# Fitting an antibody to a pseudouridine synthase

A surface that mixes greasy side chains, opposite charges and exposed backbone poses a chemical problem: a binder must displace water without leaving polar groups stranded. Here that surface spans helices and loops of a pseudouridine synthase from Cellvibrionaceae, possibly a single domain of the enzyme, and the binder is an antibody Fv. All structures and binding outcomes below are computed, and none is measured.

Target sequence: MTAVLSILSAIETELKSTQLWSEQRPSDEALASSQPFCIDTLTLPQWIQFVLLERLKHMIKLDTPLPAQCGVAPMAEEYFKPTNDGQRLIALLNELDQVLSRQTTR

Starting design: VH: QVQLQQSGGGSVKPGGSLKLSCSASGFDITTAAMSWVRQTPEKRLEWVASMGVGGKIKYPDTVKGRFTISRDTVKNIVYLQMSSLRSEDTAMYYCVRRIFYLYYWGQGTTVTVSS VL: DVLLTQTPLSLPVSLGEQASISCRSSQSLVSSRFGKTLEWYLQKPGQSPKLLIYKASNRASGVPDRFSGSGSGTDFTLKISRVEAEDLGIYYCFQDLHFPLTFGGGTKLEIK

A model of the two together, with the target as the first chain:
């Protein structure tokens, strides 16, 4: 979906421009964590890059129904405390949920 | 395994300077919020500096202009440069890593400011 | 600045008794974005503080279920249902909703 793909691209760009994009993929063990957001093995930017973005792009490629929301923005707000220096990324994550919500009301 | 190894404490006269070090292993310091918290002889805990994941820095007014948090991302070390030290800065200083509710506190290093 | 007032300052107990510690905030610690932004720490003698409770009521990993937190707004409570010797030390509440970040003054839990 063009609107969703556009937001995913903006999230990728933001991670890169703020030096939060990883050049090395985490191990299969780290990605298989049973904890929410893999909080014991991944940083939140890594989880966004290697889990969220990859899953949504894969679902779009396969024309699979997308979720009504991903709910990542609250976790990002906690991640960037106490200085709150991730506000643009958080705004993009909220925008993603808004776009996803519009697509599931059909 | 996450570890925070602190060093650089000591005794100094009022007006003096010290630089505290916090050497991290088991994670990259650019991926977590790093803070300094001090505990006074009266056992009060006071936040004194933070550097967020994106590098944004904050201080309380009590130390602003005298303390500087910084980092060396190659050596994976967080610093607290303290200058114009006063007797009320006497405390145990802790380096603290925060990722969500996963907190790690260093072992602490003592700073004593006295004549 | 947000003032966190803990009562009592010293809490003598016998082993096996219940203990209750209060933390009152000069401003609300509830946020629509962050929820209840109050934490409890325990500092045992000779150790760094360790997180017990986050977001007012959630136990940190490895914390026994005899610890429970409750409260909202400006009034928060930590309870220990059956005090054990390992629970002795100084308890602090902490808030990170309002700048500057602040701790309560501490409550020393000690043997009667």
């Amino acid at each position: 979906m063009t609107a969703v793909l556009s937001i995913l691209s903006a999230i990728e760009t933001e991670l890169k421009s703020t030096q939060l994009w990883s050049e090395q993929r985490p191990s299969d063990e780290a990605l298989a964590s049973s904890q929410p957001f893999c909080i014991d093995t991944l940083t939140l930017p890594q989880w966004i890059q290697f889990v969220l973005l990859e899953r949504l792009k894969h679902m779009i490629k396969l024309d699979t129904p997308l979720p009504a929301q991903c709910g990542v923005a609250p976790m990002a707000e906690e991640y960037f405390k106490p200085t709150n220096d991730g506000q643009r990324l958080i705004a993009l994550l909220n925008e993603l949920d808004q776009v996803l919500s519009r697509q599931t009301t059909r | 395994q996450v570890q925070l190894q602190q060093s650089g404490g000591g005794s100094v006269k009022p007006g003096g300077s010290l630089k505290l070090s916090c050497s991290a292993s088991g994670f990259d310091i650019t991926t977590a919020a790093m803070s300094w918290v001090r505990q006074t002889p009266e056992k009060r805990l006071e936040w004194v500096a933070s550097m967020g994941v994106g590098g944004k820095i904050k201080y309380p007014d009590t130390v602003k202009g005298r303390f500087t948090i910084s980092r060396d991302t190659v050596k994976n070390i967080v610093y607290l440069q303290m200058s114009s030290l006063r007797s009320e800065d006497t405390a145990m200083y802790y380096c603290v890593r925060r990722i969500f509710y996963l907190y790690y506190w260093g072992q602490g290093t003592t700073v004593t400011v006295s004549s | 600045d947000v003032l966190l007032t803990q009562t009592p300052l010293s809490l003598p107990v016998s082993l096996g008794e219940q203990a209750s510690i209060s933390c009152r905030s000069s401003q609300s610690l509830v946020s629509s974005r962050f929820g209840k932004t109050l934490e409890w720490y325990l500092q045992k003698p000779g150790q760094s503080p360790k997180l017990l409770i986050y977001k007012a009521s959630n136990r940190a990993s490895g914390v026994p279920d005899r610890f429970s937190g409750s409260g909202s707004g400006t009034d928060f409570t930590l309870k220990i249902s059956r005090v054990e010797a390992e629970d002795l030390g100084i308890y602090y509440c902490f808030q990170d909703l309002h700048f500057p970040l602040t701790f309560g003054g501490g409550t020393k839990l000690e043997i009667k």

Numbering runs sequentially along each chain, without a standard antibody scheme. Each round applies one or more swaps to the incumbent, the best design so far, and is judged against it.

## The heavy-chain loops

Round 1 makes the heavy-chain swap F100->W in CDR-H3. The starting design cannot be placed reliably on the target, so F100 has no known contacts. The result is a predicted gain, and the variant becomes the incumbent. W100 nestles among target F37, I39, L44, M75 and Y79 and hydrogen-bonds to the backbone of L42. The indole probably fills this hydrophobic patch better than a phenyl ring, and it also brings a hydrogen-bond donor.

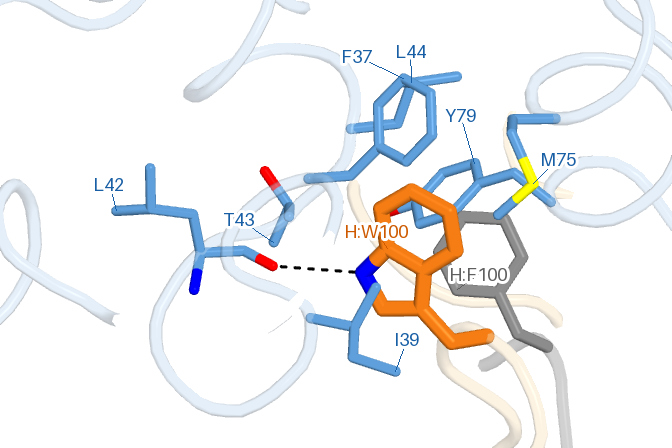
Heavy-chain F100->W near target I39, L42, L44, M75 and Y79, with the old side chain gray, the new one orange and target residues blue. These views use one predicted model apiece and draw its polar contacts as dashes; the description keeps to bonds found in a majority of the models.

Round 2 combines heavy-chain T30->Y, T31->N and S50->R. T30 grazes target Q19 and L20, the backbone of T31 hydrogen-bonds to Y79, and S50 brushes P82 and T83. Predicted affinity decreases sharply. No dependable binding arrangement remains, so contacts cannot identify the culprit.

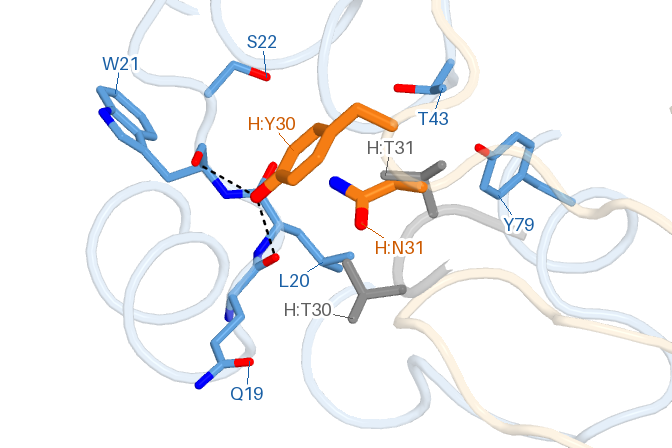
Heavy-chain T30->Y and T31->N beside target Q19, L20, T43 and Y79.

Round 3 tests heavy-chain L102->R, at a CDR-H3 position with no consistent target contact. Predicted affinity increases, and the swap is kept. R102 hydrogen-bonds to the backbone of target I39 and L42 and lies against D40 and T41. Its long side chain, tipped with donors, likely reaches carbonyls that leucine cannot satisfy. Heavy-chain Y101 also gains a hydrogen bond to target E78, while heavy-chain R98 loses its bonds to E78 and T31 its bond to Y79.

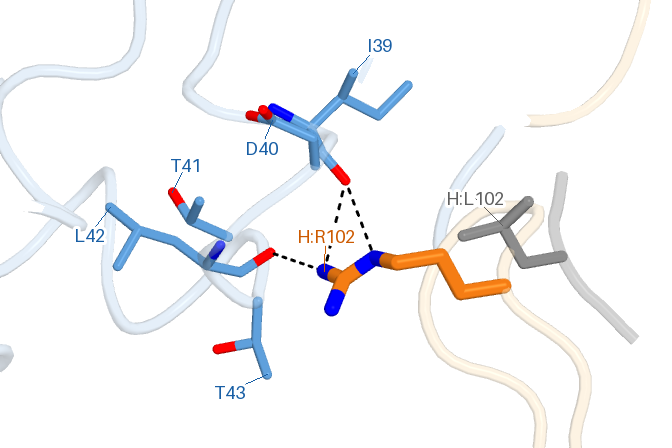
Heavy-chain L102->R beside the target loop from I39 to T43.

Round 4 brings heavy-chain S50->W, G55->P and Y101->H. S50 and G55 only skim target T83 and D85 respectively, whereas Y101 rests against E78 and hydrogen-bonds to it. This gives a predicted loss. W50 settles against target P82 and T83, and P55 still skims D85, but H101 merely grazes I39. Heavy-chain R102 also loses its hold on target T41 and L42. The added packing may not repay the weakened CDR-H3 contacts, though no swap is isolated.

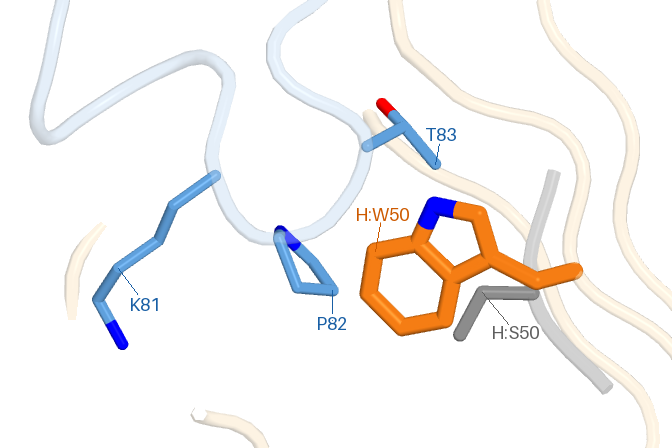
Heavy-chain S50->W next to target K81, P82 and T83.

## Both chains along the target's E77 to D85 stretch

Round 5 joins heavy-chain R98->K with light-chain R33->W and T37->I. R98 has no lasting contact, R33 forms a salt bridge with target E77, and T37 brushes K81. A large predicted loss follows. K98 hydrogen-bonds to the target's K81 backbone, W33 lies against P74, and I37 has no regular partner. The E77 salt bridge is gone, as is one between light-chain K55 and target E78. Leaving these exposed acids unpaired plausibly costs more than the new contacts return.

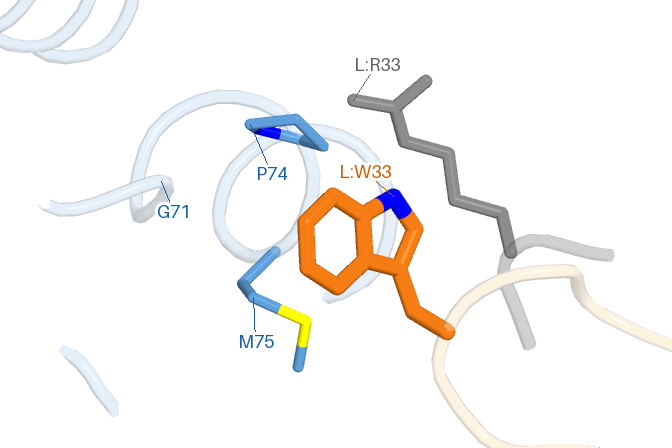
Light-chain R33->W near target G71, P74 and M75, with the old binder laid onto the new pose.

Round 6 changes heavy-chain CDR-H2 with S50->I, G52->H and K56->R. S50 skims target T83, G52 skims T83 and D85, and K56 lies against both, hydrogen-bonding to D85 through its backbone. Predicted affinity falls steeply. The variant has no trustworthy placement. Crowding where glycine sat is one possibility, but there are no contacts to confirm it.

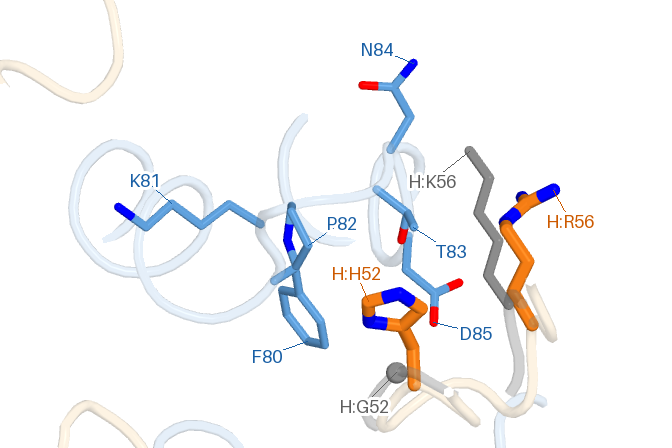
Heavy-chain G52->H and K56->R alongside target F80 through D85.

Round 7 tries heavy-chain S50->A, G54->A and R98->P. S50 brushes target T83, the G54 backbone hydrogen-bonds to D85, and R98 has no stable partner. The predicted loss is large. A50 stays in light contact, A54 keeps the D85 bond and adds packing, and P98 remains unengaged. In CDR-H3, however, I99 leaves target T43, W100 loses its bond to L42, and R102 loses its bond to I39. Proline restricts the backbone and may distort this loop from its base.

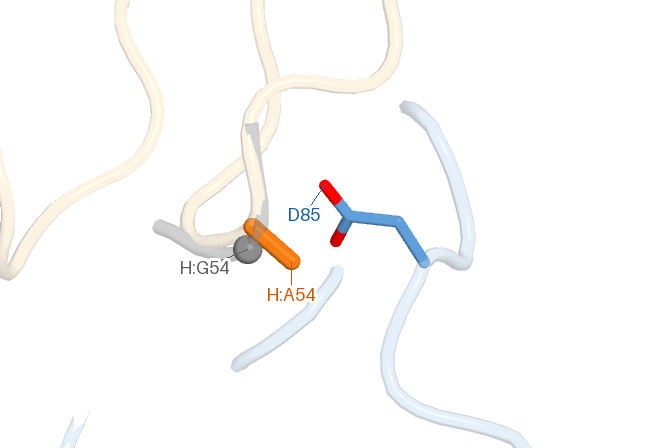
Heavy-chain G54->A beside target D85.

Round 8 groups heavy-chain V53->K with light-chain F34->W and K55->Y. V53 sits against target L20 and F80, F34 against E77, E78 and K81, and K55 forms a salt bridge with E78. Predicted affinity decreases greatly, and the complex can no longer be modelled with confidence. Putting a charge against hydrophobic residues and removing a salt bridge could each contribute.

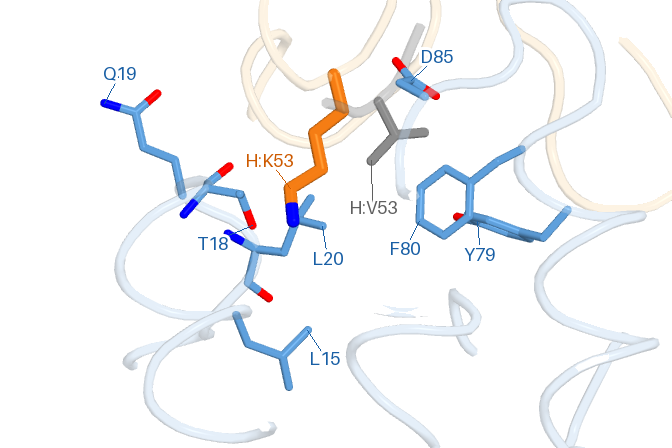
Heavy-chain V53->K near target L20, Y79 and F80, with the variant laid onto the earlier design's pose.

Round 9 introduces heavy-chain I29->F with light-chain S31->N and F34->R. I29 and S31 have no consistent contacts, while F34 lies across target E77, E78 and K81. The set yields a predicted gain and becomes the incumbent. F29 and N31 remain unengaged. R34 keeps contact with E77 and K81 and forms a salt bridge to E78, which light-chain K55 gives up. Heavy-chain R98 now hydrogen-bonds to the backbone of target Y79 and K81. Arginine plausibly suits the acids despite the nearby positive charge of K81, but the other swaps could help by shaping the loops.

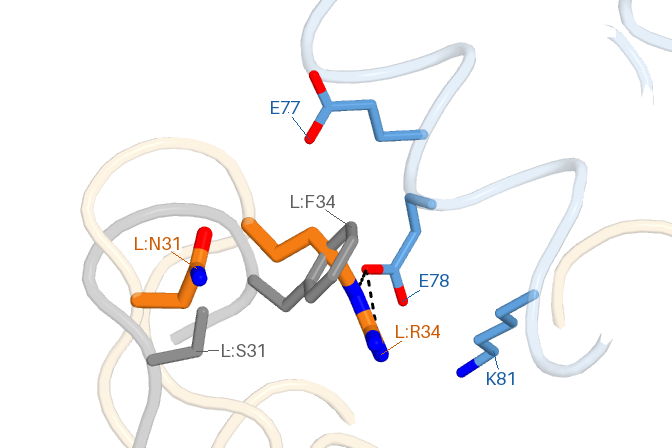
Light-chain F34->R and S31->N with target E77, E78 and K81.

## The hydrophobic patch and its polar surroundings

Round 10 applies heavy-chain K58->Y and W100->M with light-chain R34->F. K58 touches target T83, W100 occupies the hydrophobic patch and bonds to the L42 backbone, and R34 pairs with E78 between E77 and K81. A heavy predicted loss results. No reliable arrangement emerges. Earlier incumbents are placed well with F34, so suspicion falls more on the heavy-chain swaps, particularly the replacement of a broad indole by flexible methionine.

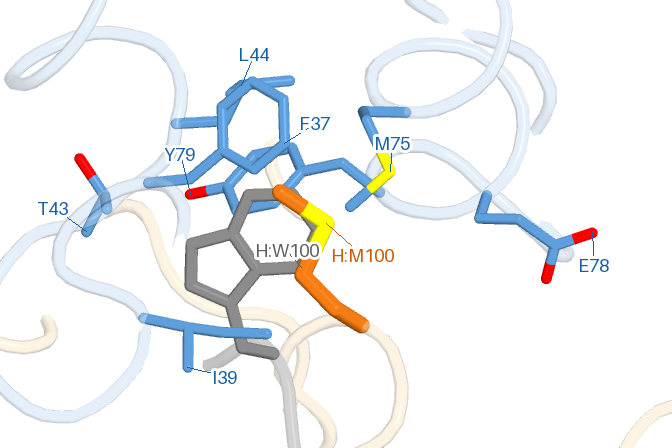
Heavy-chain W100->M among target F37, I39, L44, M75 and Y79.

Round 11 tests heavy-chain K56->R alone. K56 rests against target T83, and its backbone hydrogen-bonds to D85. Predicted affinity is essentially unchanged, so the incumbent stays. R56 keeps those contacts and adds hydrogen bonds to the backbone of T83 and N84, which may do little more than replace bonds to water. This tolerance suggests that the other swaps matter more to the loss in round 6.

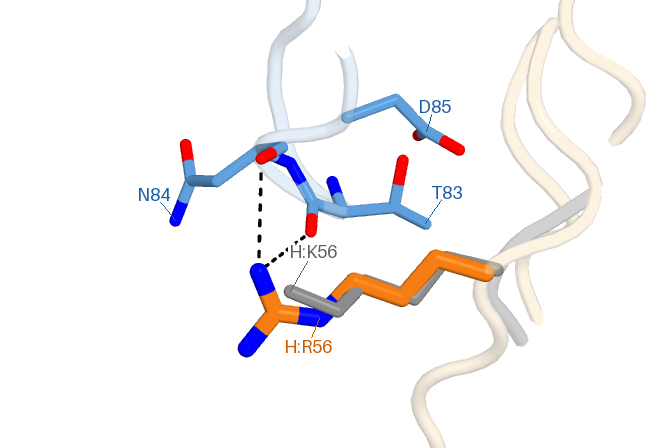
Heavy-chain K56->R beside target T83, N84 and D85.

Round 12 makes heavy-chain T31->N together with light-chain E39->D and L101->N. T31 grazes target T43 and Y79, E39 forms a salt bridge with K81, and L101 sits against P82. There is no clear predicted gain or loss, and none is kept. N31 bonds to Y79 through its backbone, while D39 and N101 only brush their former partners. Either these contacts count for little or the changes offset one another.

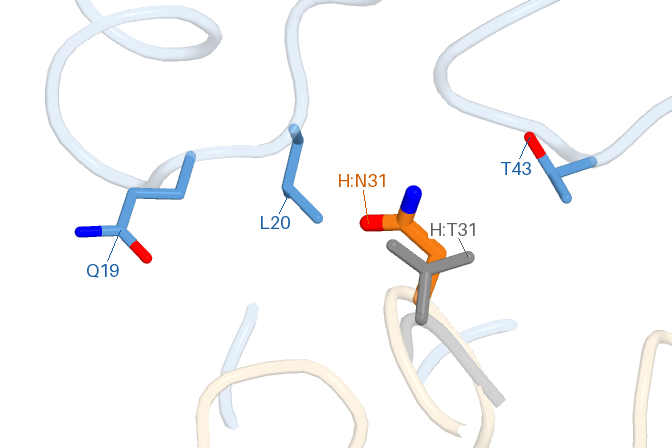
Heavy-chain T31->N near target Q19, L20 and T43.

Round 13 isolates heavy-chain Y101->N, whose tyrosine lies against target E78 and hydrogen-bonds to it. Predicted affinity decreases by a wide margin. N101 just grazes target I39. Heavy-chain R102 loses its bonds to the I39 and L42 backbone, and heavy-chain R98 its bond to Y79, although light-chain K55 regains its salt bridge with E78. Tyrosine probably both reaches E78 and braces its neighbours, which also fits the result with the shorter histidine in round 4.

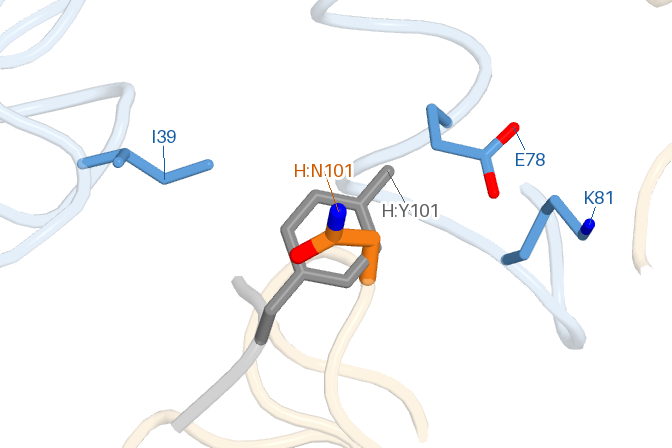
Heavy-chain Y101->N with target I39, E78 and K81.

Round 14 makes the light-chain swap K36->R, where the lysine has no regular contact with the target. Predicted affinity holds about level, and the incumbent stands. R36 finds no partner either, so preserving the charge away from the interface likely changes little.

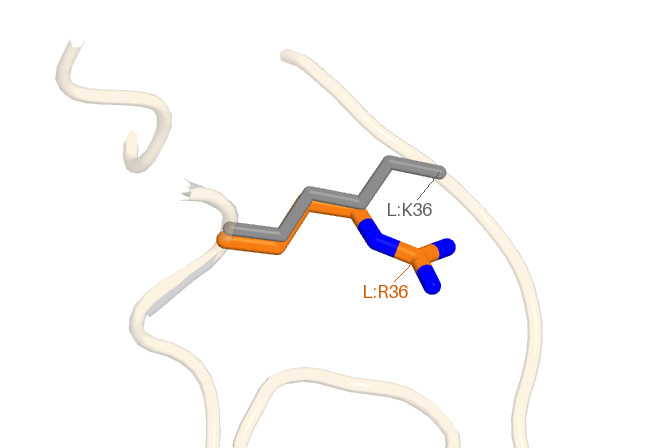
Light-chain K36->R, with no target residue close enough to be drawn.

Round 15 combines heavy-chain G52->D, K56->S and W100->L. G52 skims target T83 and D85, K56 touches T83 and bonds through its backbone to D85, and W100 contacts I39, L42, L44, M75 and Y79. The outcome is a large predicted loss. With no dependable placement, the reasons are conjecture: leucine may underfill the patch, and D52 may repel target D85.

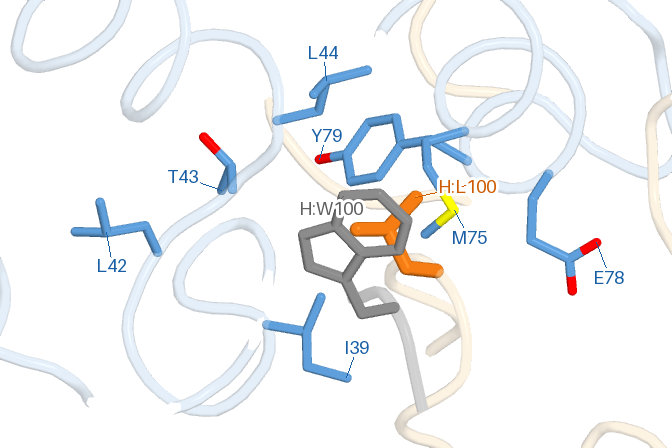
Heavy-chain W100->L near target I39, L44, M75 and Y79, with the variant laid onto the earlier design's pose.

Round 16 joins heavy-chain K56->R and Y103->L with light-chain T37->D. K56 has the same contacts with target T83 and D85, Y103 brushes K81, and T37 has no lasting partner. Predicted affinity increases, and all three are kept. R56 bonds to the target's N84 backbone, lies against N84 and D85, and retains the D85 bond. L103 makes no consistent contact. D37 forms a salt bridge with K81 despite sitting near the like-charged E78, while heavy-chain R98 lets go of Y79 and K81. Since K56->R alone is neutral, the gain probably involves the other swaps, with the new salt bridge a plausible contributor.

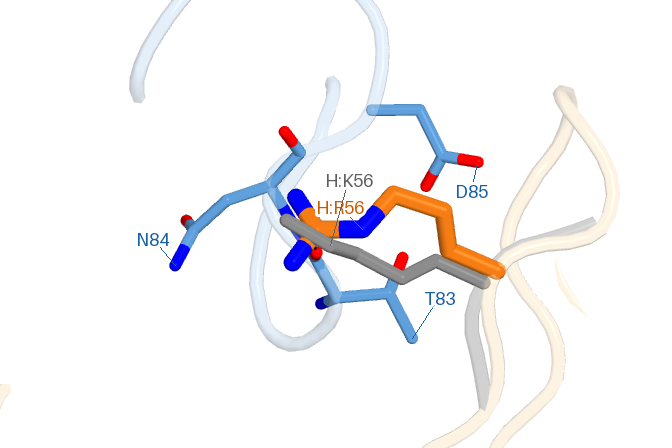
Heavy-chain K56->R with target T83, N84 and D85.

## The assembled interface

The round 16 design is the best overall, with a confidently modelled interface and a large predicted gain over the start. It carries heavy-chain I29->F, K56->R, F100->W, L102->R and Y103->L, and light-chain S31->N, F34->R and T37->D.

Final design: VH: QVQLQQSGGGSVKPGGSLKLSCSASGFDFTTAAMSWVRQTPEKRLEWVASMGVGGRIKYPDTVKGRFTISRDTVKNIVYLQMSSLRSEDTAMYYCVRRIWYRLYWGQGTTVTVSS VL: DVLLTQTPLSLPVSLGEQASISCRSSQSLVNSRRGKDLEWYLQKPGQSPKLLIYKASNRASGVPDRFSGSGSGTDFTLKISRVEAEDLGIYYCFQDLHFPLTFGGGTKLEIK

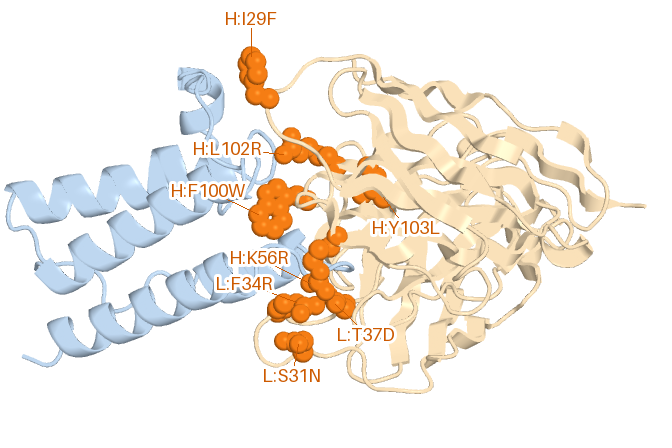
The final complex, with the target pale blue, the binder pale orange and side chains that differ from the start as orange spheres.

The predictions favor a CDR-H3 built on three heavy-chain residues, each supported by a single-swap round. Position 100 takes a large aromatic, tryptophan, against target I39, L44, M75 and Y79. Position 101 takes tyrosine, reaching E78. Position 102 takes arginine, donating hydrogen bonds to the backbone of I39, D40 and L42.

With less direct evidence, they favor complementary charges on the light chain: R33 and R34 facing target E77 and E78, and D37 and D96 facing K81. In heavy-chain CDR-H2, the best design keeps hydrophobic V53 against target L20 and uses the backbone of G54, G55 and R56 to bond to D85.

The predictions argue most directly against shortening heavy-chain Y101. Grouped swaps also caution against smaller side chains at heavy-chain 100, proline at 98, a charge at 53, replacing G52, and removing the light-chain positive charges that face the target's acids.